The target is the SPbeta prophage-derived uncharacterized protein YolD from Bacillus subtilis.

Target sequence: MLRDRGTIKWTSMMLPEHLTQLKQDLIDVSKIEKPSLDDQQIEEMDILVSEALEFNKELQFKLFHNGFVENVTGRVHYINFEQQKLHVKDQNDNTVYINMNNIIGVTYND

Starting nanobody, numbered sequentially along the chain: QVQLVESGGGVVQPGRSLRLSCAASGFVQAPFPMGWYRQAPGKQRELVASIFGIRGVDYYADSVKGRFTISRDNSKNTMYLQMNSLKPEDTAVYYCAKGHLTRGIGEASVWGQGTQVTVSS

Folding the sequences together gives this model.
């Protein structure tokens, strides 16, 4: 890369490897720590999932992964305790697989 | 309130059988991971058997495979542990446990009070 590379373009651009590192640094600064859940919070989530299973209700799952929070909405179709995953059907009837360890919140999506 | 109540423990001779019961109140047992743990004096509590979720998938510790059978009766909201060919090594307090739909049995949320099983000649 360094000594034997051809001409580098002179636009006011950083080298590609520096841009990649800068993007990663910005991502790292934006990350949050995984929220800690106590036993009561986990029990509340279990109650919601149990009710949703019984009454076929739609849930919104709050998931934590790689320092970020995202939401998945759907109906729990199946729970695989061996793999520790929930199988959730979204609005398009696609199956989304949710890792139990990533779940940090659950609410109804009425 | 959610409760688990064990029964059926006792003192038996080696080679005999016992059936433990775990009656649940305050929740429907069937969709949750449920399990039996035991704790011998001076030892850590260990998972003996479990029923996973709606599918009813069973787990057994190696030390009890072929001798113990976990089951449940959904109409009675009760889980059972049939313990055959009991050995002195099975002596322990046996606990019923409820796991989480969102975490499994490894982080049990509710425990029974325990029932003593003693196997001695």
């Amino acid at each position: 890369m360094l000594r034997d590379r051809g001409t580098i373009k002179w636009t006011s651009m950083m080298l590609p490897e520096h841009l990649t590192q800068l993007k990663q640094d910005l991502i790292d600064v934006s990350k949050i720590e995984k929220p800690s859940l106590d036993d009561q919070q986990i029990e509340e989530m279990d109650i919601l999932v149990s009710e949703a299973l019984e009454f076929n209700k739609e849930l919104q799952f709050k998931l934590f992964h790689n320092g970020f929070v995202e939401n998945v909405t759907g109906r729990v179709h199946y729970i695989n305790f061996e793999q520790q995953k929930l199988h959730v059907k979204d609005q398009n009837d696609n199956t989304v697989y949710i890792n139990m360890n990533n779940i940090i919140g659950v609410t109804y999506n009425d | 309130q959610v409760q688990l109540v064990e029964s059926g423990g006792g003192v038996v001779q080696p080679g005999r059988s016992l059936r433990l019961s775990c009656a649940a109140s305050g929740f429907v047992q069937a969709p949750f991971p449920m399990g039996w743990y035991r704790q011998a004096p001076g030892k850590q509590r260990e998972l003996v058997a479990s029923i996973f979720g709606i599918r009813g998938v069973d787990y057994y510790a190696d030390s009890v495979k072929g001798r113990f059978t976990i089951s449940r009766d959904n109409s009675k909201n009760t889980m059972y542990l049939q313990m055959n060919s009991l050995k002195p090594e099975d002596t322990a307090v046996y606990y019923c446990a409820k796991g989480h739909l969102t975490r499994g049995i490894g982080e049990a949320s509710v425990w029974g009070q325990g029932t003593q099983v003693t196997v001695s000649s």

Every structure and binding effect described here was computed, not measured.

Round 1 made the change I105P in the binder's CDR3, and the variant tied with the starting design in silico. I105 had no consistent partner, whereas the proline rested against target F81. Binder I54 also picked up target L53 and I79, but the salt bridge from binder K98 to target E43 was lost. The gains and losses may have cancelled, and the starting design remained the template.

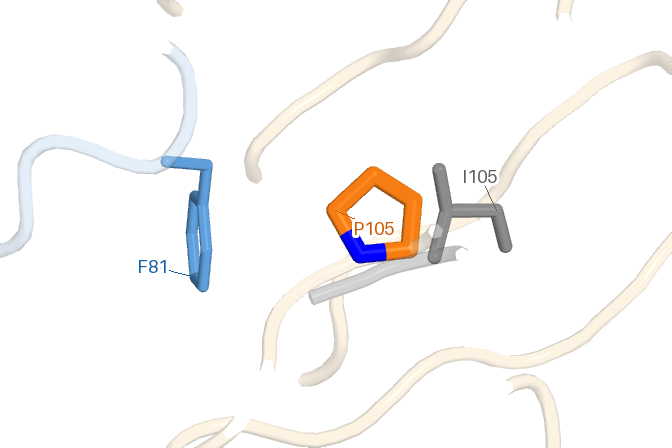
I105P beside target F81, with the old side chain in gray, the new one in orange and target residues in blue. Throughout, dashed lines are the polar contacts of just the one model drawn; the text counts only contacts that most of the models share.

Round 2 tried H100S/T102F in CDR3, which outperformed the template in silico. Serine gave up the histidine's packing against target I42 and D46 but kept a hydrogen bond to D46. Phenylalanine lost the threonine's hydrogen bonds to D46, retained target M45 and I103, and added packing against D46, V49 and V106. A large nonpolar ring plausibly suits this mostly hydrophobic patch, though the pose also shifted and neither change was tested alone. Both entered the template.

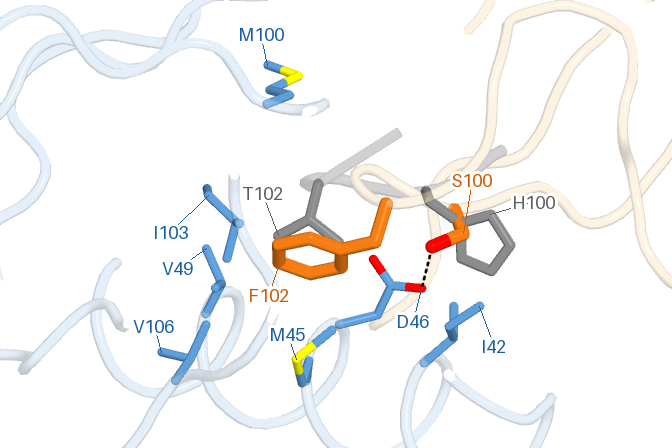
H100S/T102F among target I42, M45, D46, V49, I103 and V106.

In round 3, I54H/R103Y underperformed by a wide margin. In the template, binder I54 in CDR2 lay against target E54, while binder R103 in CDR3 formed a salt bridge with target D39 and leaned on I42. Tyrosine cannot replace that positive charge, which is one possible cause, but the variant could not be placed reliably on the target. Neither change was kept.

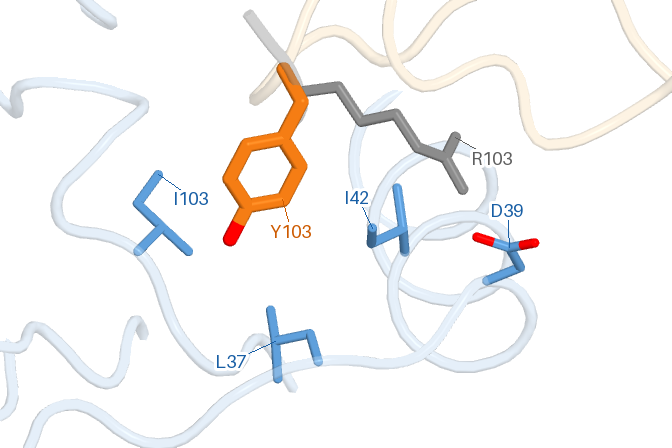
R103Y with target L37, D39, I42 and I103.

Round 4 combined F52A/F102T/R103N and heavily underperformed the template, yielding no trustworthy model of the complex. Binder F52 in CDR2 had covered target V49, S50, L53, I79 and F81, a surface far beyond the reach of alanine. The ring at binder position 102 and the charge at 103 went at the same time, so the blame could not be divided. The template stood.

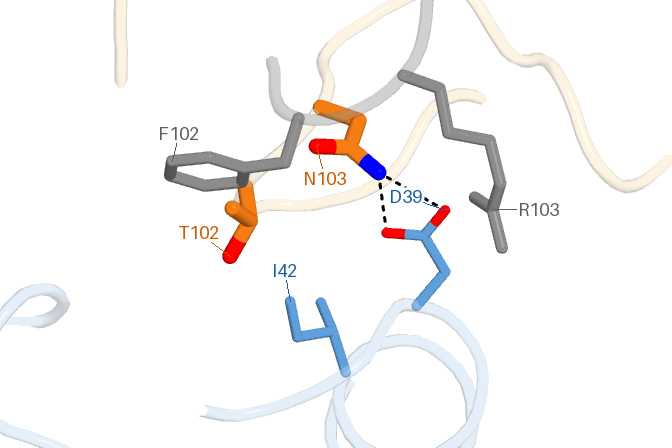
F102T and R103N near target D39 and I42, with the old binder overlaid on the new pose.

Round 5 brought A30S/D58T/I105P, which outperformed the template in silico and replaced it. The contacts did not explain why. Before and after, binder residue 30 only grazed target S50, residue 58 had no lasting contact, and residue 105 sat against target Q84. I105P alone had been neutral in round 1, but on a different template, so no one change could be credited.

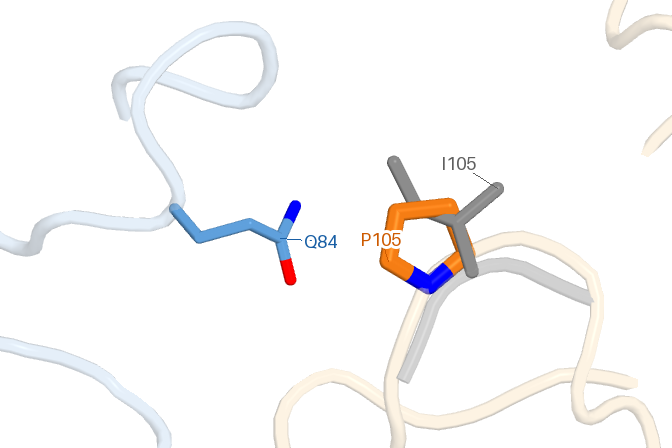
I105P next to target Q84.

With P33S/L101W/P105L, round 6 underperformed badly and was set aside. Binder L101 had hydrogen bonded to target D46 through its backbone while fitting against V49, F81 and M100. Binder P33 had only brushed D46, and P105 had met target Q84. Tryptophan may have been too bulky for the leucine's place, but with three changes and no dependable pose, that remained a guess.

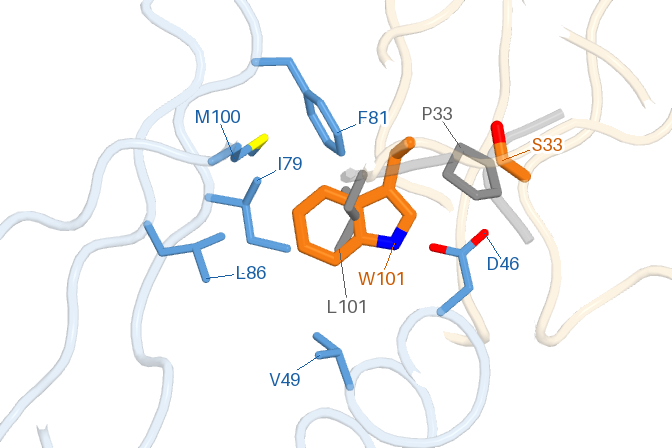
L101W and P33S with target D46, V49, I79, F81 and M100.

Round 7 tested P33D/F102R, and this pair also fell far below the template in silico. No convincing complex emerged, leaving only the old contacts as a guide. Aspartate put a negative charge at a position that had been close to target D46, and arginine put a positive one where binder F102 had nestled among target M45, V49, I103 and V106. Either could have been costly, and both were dropped.

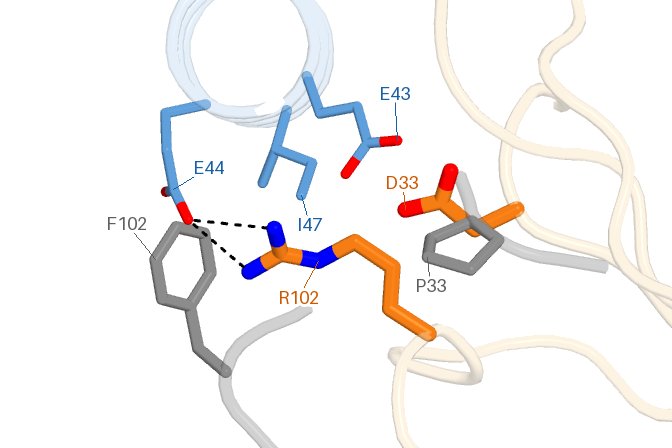
P33D/F102R with target E43, E44 and I47, the old binder superimposed on the new pose.

Round 8 made a single change in CDR2, V57R, which underperformed sharply. The valine had lightly touched target F81, and the arginine made similarly faint contact with L53. The larger differences lay elsewhere: binder F32 lost target D46, binder F52 lost V49, and binder R55 lost its hydrogen bond to the L53 backbone. New contacts appeared too, such as binder I54 on target E51, but the long, charged side chain seemed to unsettle the fit. Valine stayed.

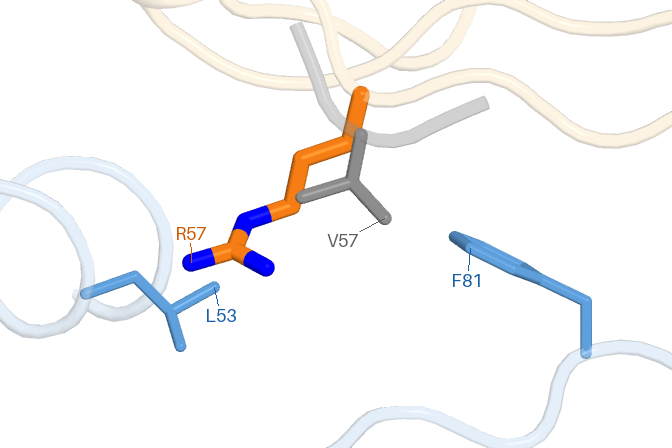
V57R with target L53 and F81.

In round 9, the CDR1 change P33L outperformed the template in silico. Where proline had skimmed target D46, leucine packed against target F81, and binder L101 traded F81 for I79. A longer nonpolar side chain is a natural partner for an aromatic ring, and the two leucines probably covered this part of the target better together. L33 was carried forward.

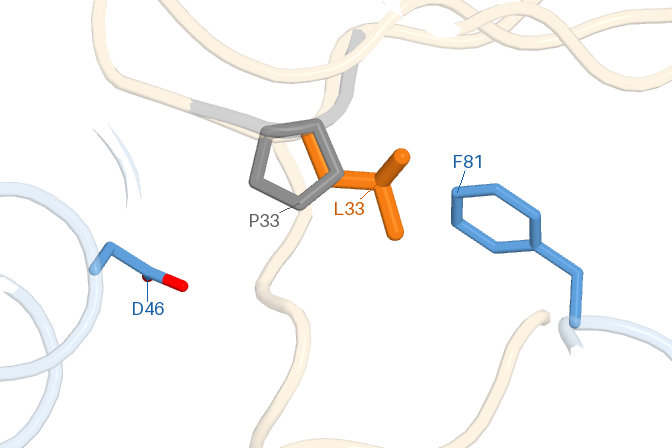
P33L with target D46 and F81.

Round 10 paired G53Y/V57L in CDR2 and greatly underperformed the new template. Binder G53 had just reached target S50, and the much larger tyrosine managed only a glancing contact with E54. Binder residue 57 moved from target F81 to L53. In CDR1, F32 left target E43 and D46 for S50 and E51, suggesting that the added bulk pushed the binder along the target's helix. The pair was discarded.

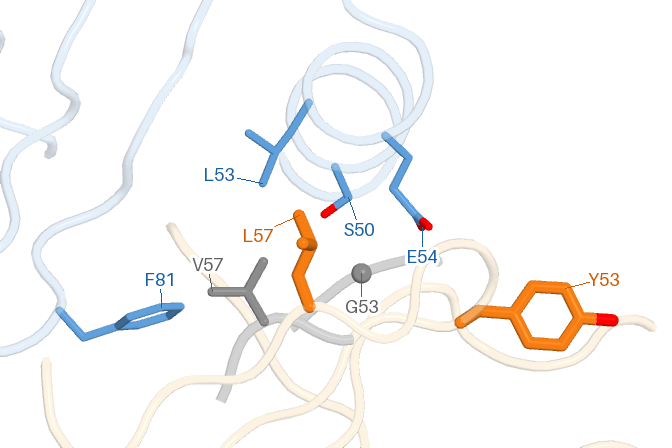
G53Y/V57L with target S50, L53, E54 and F81.

F52M/I54R followed in round 11 and underperformed severely, with no reliable pose. Binder F52 had lain across target V49, S50, L53 and I79, while binder I54 had made a backbone hydrogen bond to S50 and packed against E54. Flexible methionine may be a poor substitute for a flat ring, and any attraction between arginine and target E54 was evidently not enough to rescue the pair. The template was unchanged.

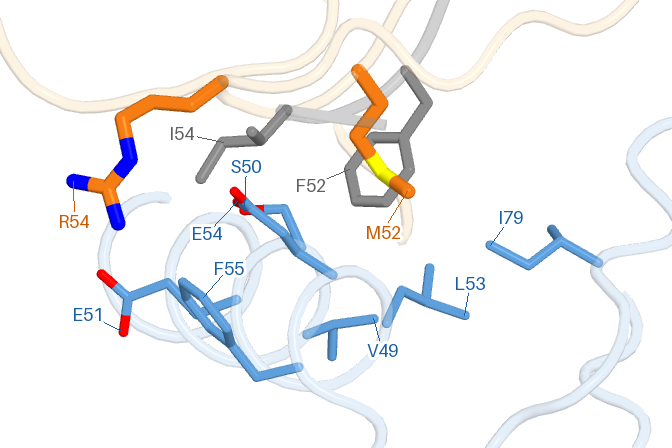
F52M/I54R among target V49, S50, L53, E54 and I79.

Round 12 tried R55Y alone, and it underperformed by a large margin in silico. Locally, tyrosine did more than arginine: it kept the hydrogen bond to the backbone of target L53, added one to that of E54, and packed against both residues. However, binder F32 lost its hold on target E43, D46 and I47. The extra contact in CDR2 apparently came at the expense of the fit in CDR1, and R55 was retained.

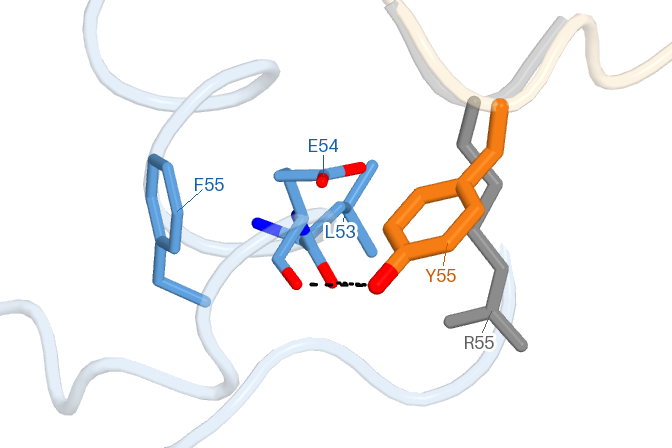
R55Y beside target L53, E54 and F55.

In round 13, F32W/F52Q/R55E strongly underperformed and was rejected. The changes enlarged the ring that had sat on target E43, D46 and I47, put a polar amide where binder F52 had met V49, L53 and I79, and reversed the charge of the residue that had bonded to the target's L53 backbone. Each was a plausible liability, but the predicted pose was too uncertain to tell them apart.

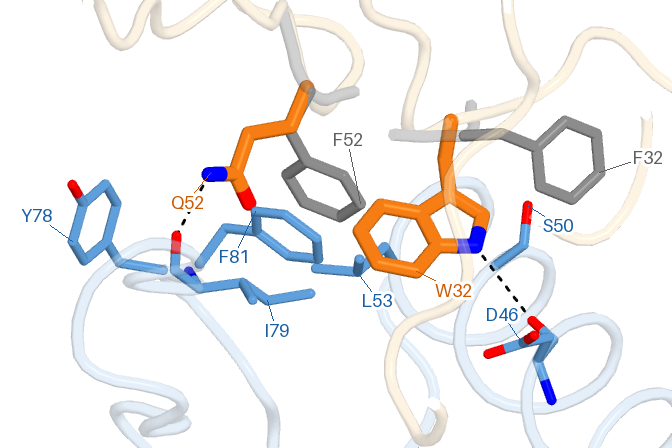
F32W and F52Q with target D46, S50, L53, I79 and F81, the old binder overlaid on the new pose.

Round 14 introduced V57F/F102R, which underperformed the template by a long way. Binder F57 extended the valine's contact with target F81 to Y78 and I79. Binder R102, however, abandoned the phenylalanine's hydrophobic patch, lying against target I42 and N101 and hydrogen bonding to the backbone of N101 and I103. That brought it near target K34, another positive charge. Lost packing and repulsion could both have hurt, and neither change was adopted.

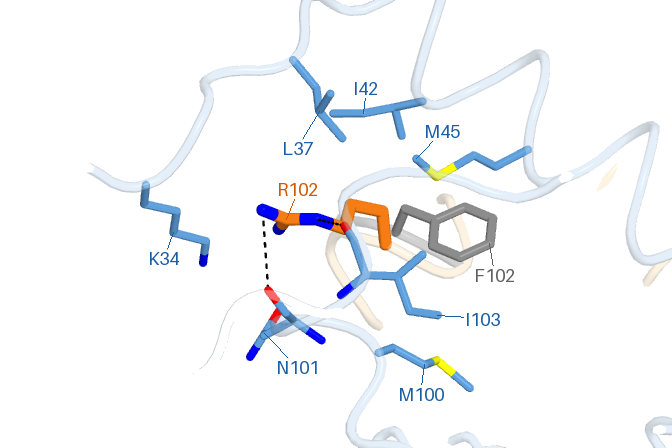
F102R with target K34, I42, M45, N101 and I103.

Round 15 tested F102R/P105L, which likewise underperformed heavily and left the template in place. The arginine again bonded to the backbone of target N101 and I103 and sat close to K34, while binder L105 lost the proline's contact with target Q84. F102R was never tested alone, but its poor showing with three different partners made it the likeliest common cause.

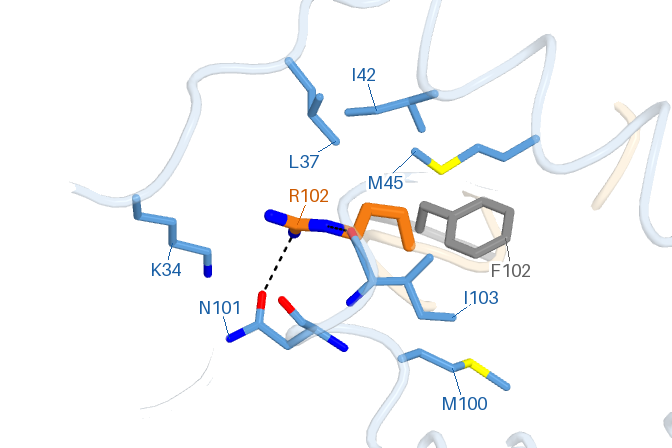
F102R amid target K34, L37, I42, N101 and I103.

In round 16, F102L underperformed in silico, though less drastically than the arginine variants. Leucine kept target M45 and I103 and made a backbone hydrogen bond to D46, but it did not reach V49 or V106. Elsewhere, binder Y59 gained a hydrogen bond to target E82, while binder F32 and P105 lost D46 and Q84, respectively. Being hydrophobic appeared insufficient here without the ring's size and shape, so F102 stayed.

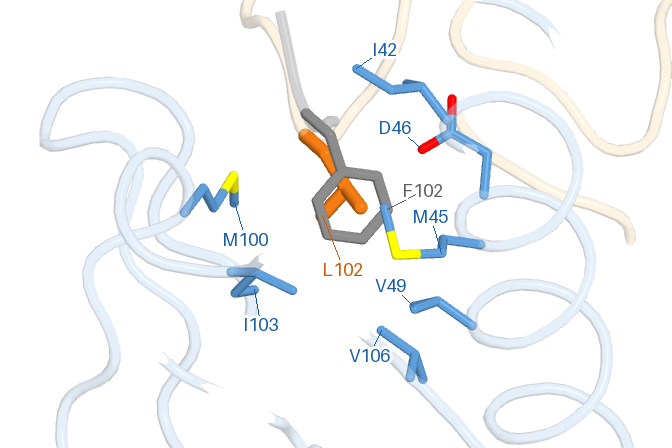
F102L with target M45, D46, V49, I103 and V106.

Round 17 combined I54N/R103S/G106D and underperformed the template by a wide margin. Binder N54 preserved the backbone hydrogen bond to target S50 but lost the packing against E54. Binder S103 gave up the salt bridge to target D39 and only brushed I42 and Q84. Binder D106, like the glycine, found no stable partner. Removing a positive charge and adding a negative one probably suited this acidic surface poorly, although the changes were not separated. None was kept.

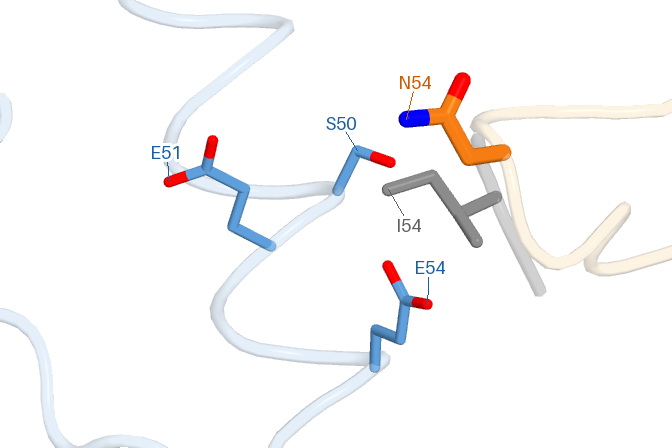
I54N with target S50, E51 and E54.

The best design was therefore the template from round 9, carrying A30S/P33L/D58T/H100S/T102F/I105P. It far outperformed the starting nanobody in silico, and its interface was predicted with confidence.

Final sequence: QVQLVESGGGVVQPGRSLRLSCAASGFVQSPFLMGWYRQAPGKQRELVASIFGIRGVTYYADSVKGRFTISRDNSKNTMYLQMNSLKPEDTAVYYCAKGSLFRGPGEASVWGQGTQVTVSS

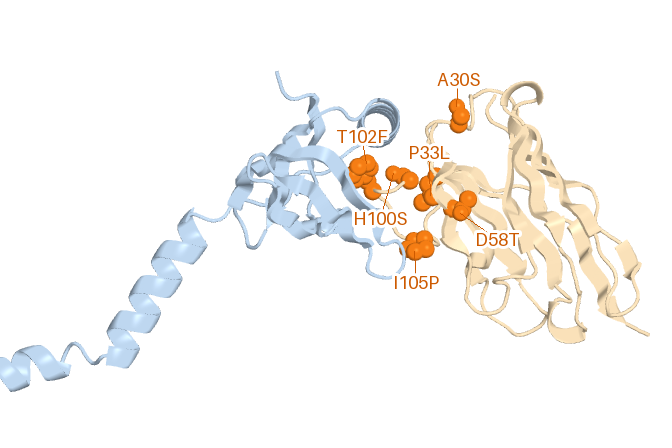
The final complex, with the target in pale blue, the binder in pale orange and the side chains that differ from the start as orange spheres.

For YolD, the predictions favor a binder that covers the hydrophobic surface with well-fitted nonpolar side chains and meets the surrounding acids with polar or positive ones. The best-supported choices are phenylalanine at binder position 102, spanning target M45, V49, I103 and V106, and leucine at 33 against target F81. Binder F52 and L101 covered target V49 and I79, and binder F32 lay along E43, D46 and I47, though these three were only ever changed alongside others. Among the polar contacts, the favored design had S100 and the L101 backbone hydrogen bonding to target D46, with binder K98 and R103 pairing with target E43 and D39.

The predictions also favor keeping CDR2 compact at positions 53 and 57, with isoleucine at 54 and arginine at 55. They argue against a charged or smaller residue at binder position 102, arginine at 57 and tyrosine at 55, and more tentatively against losing the ring at 52 or the charge at 103. Above all, they favor changes that add contact while leaving the other loops seated, since several variants that gained locally also displaced binder F32 and fared much worse.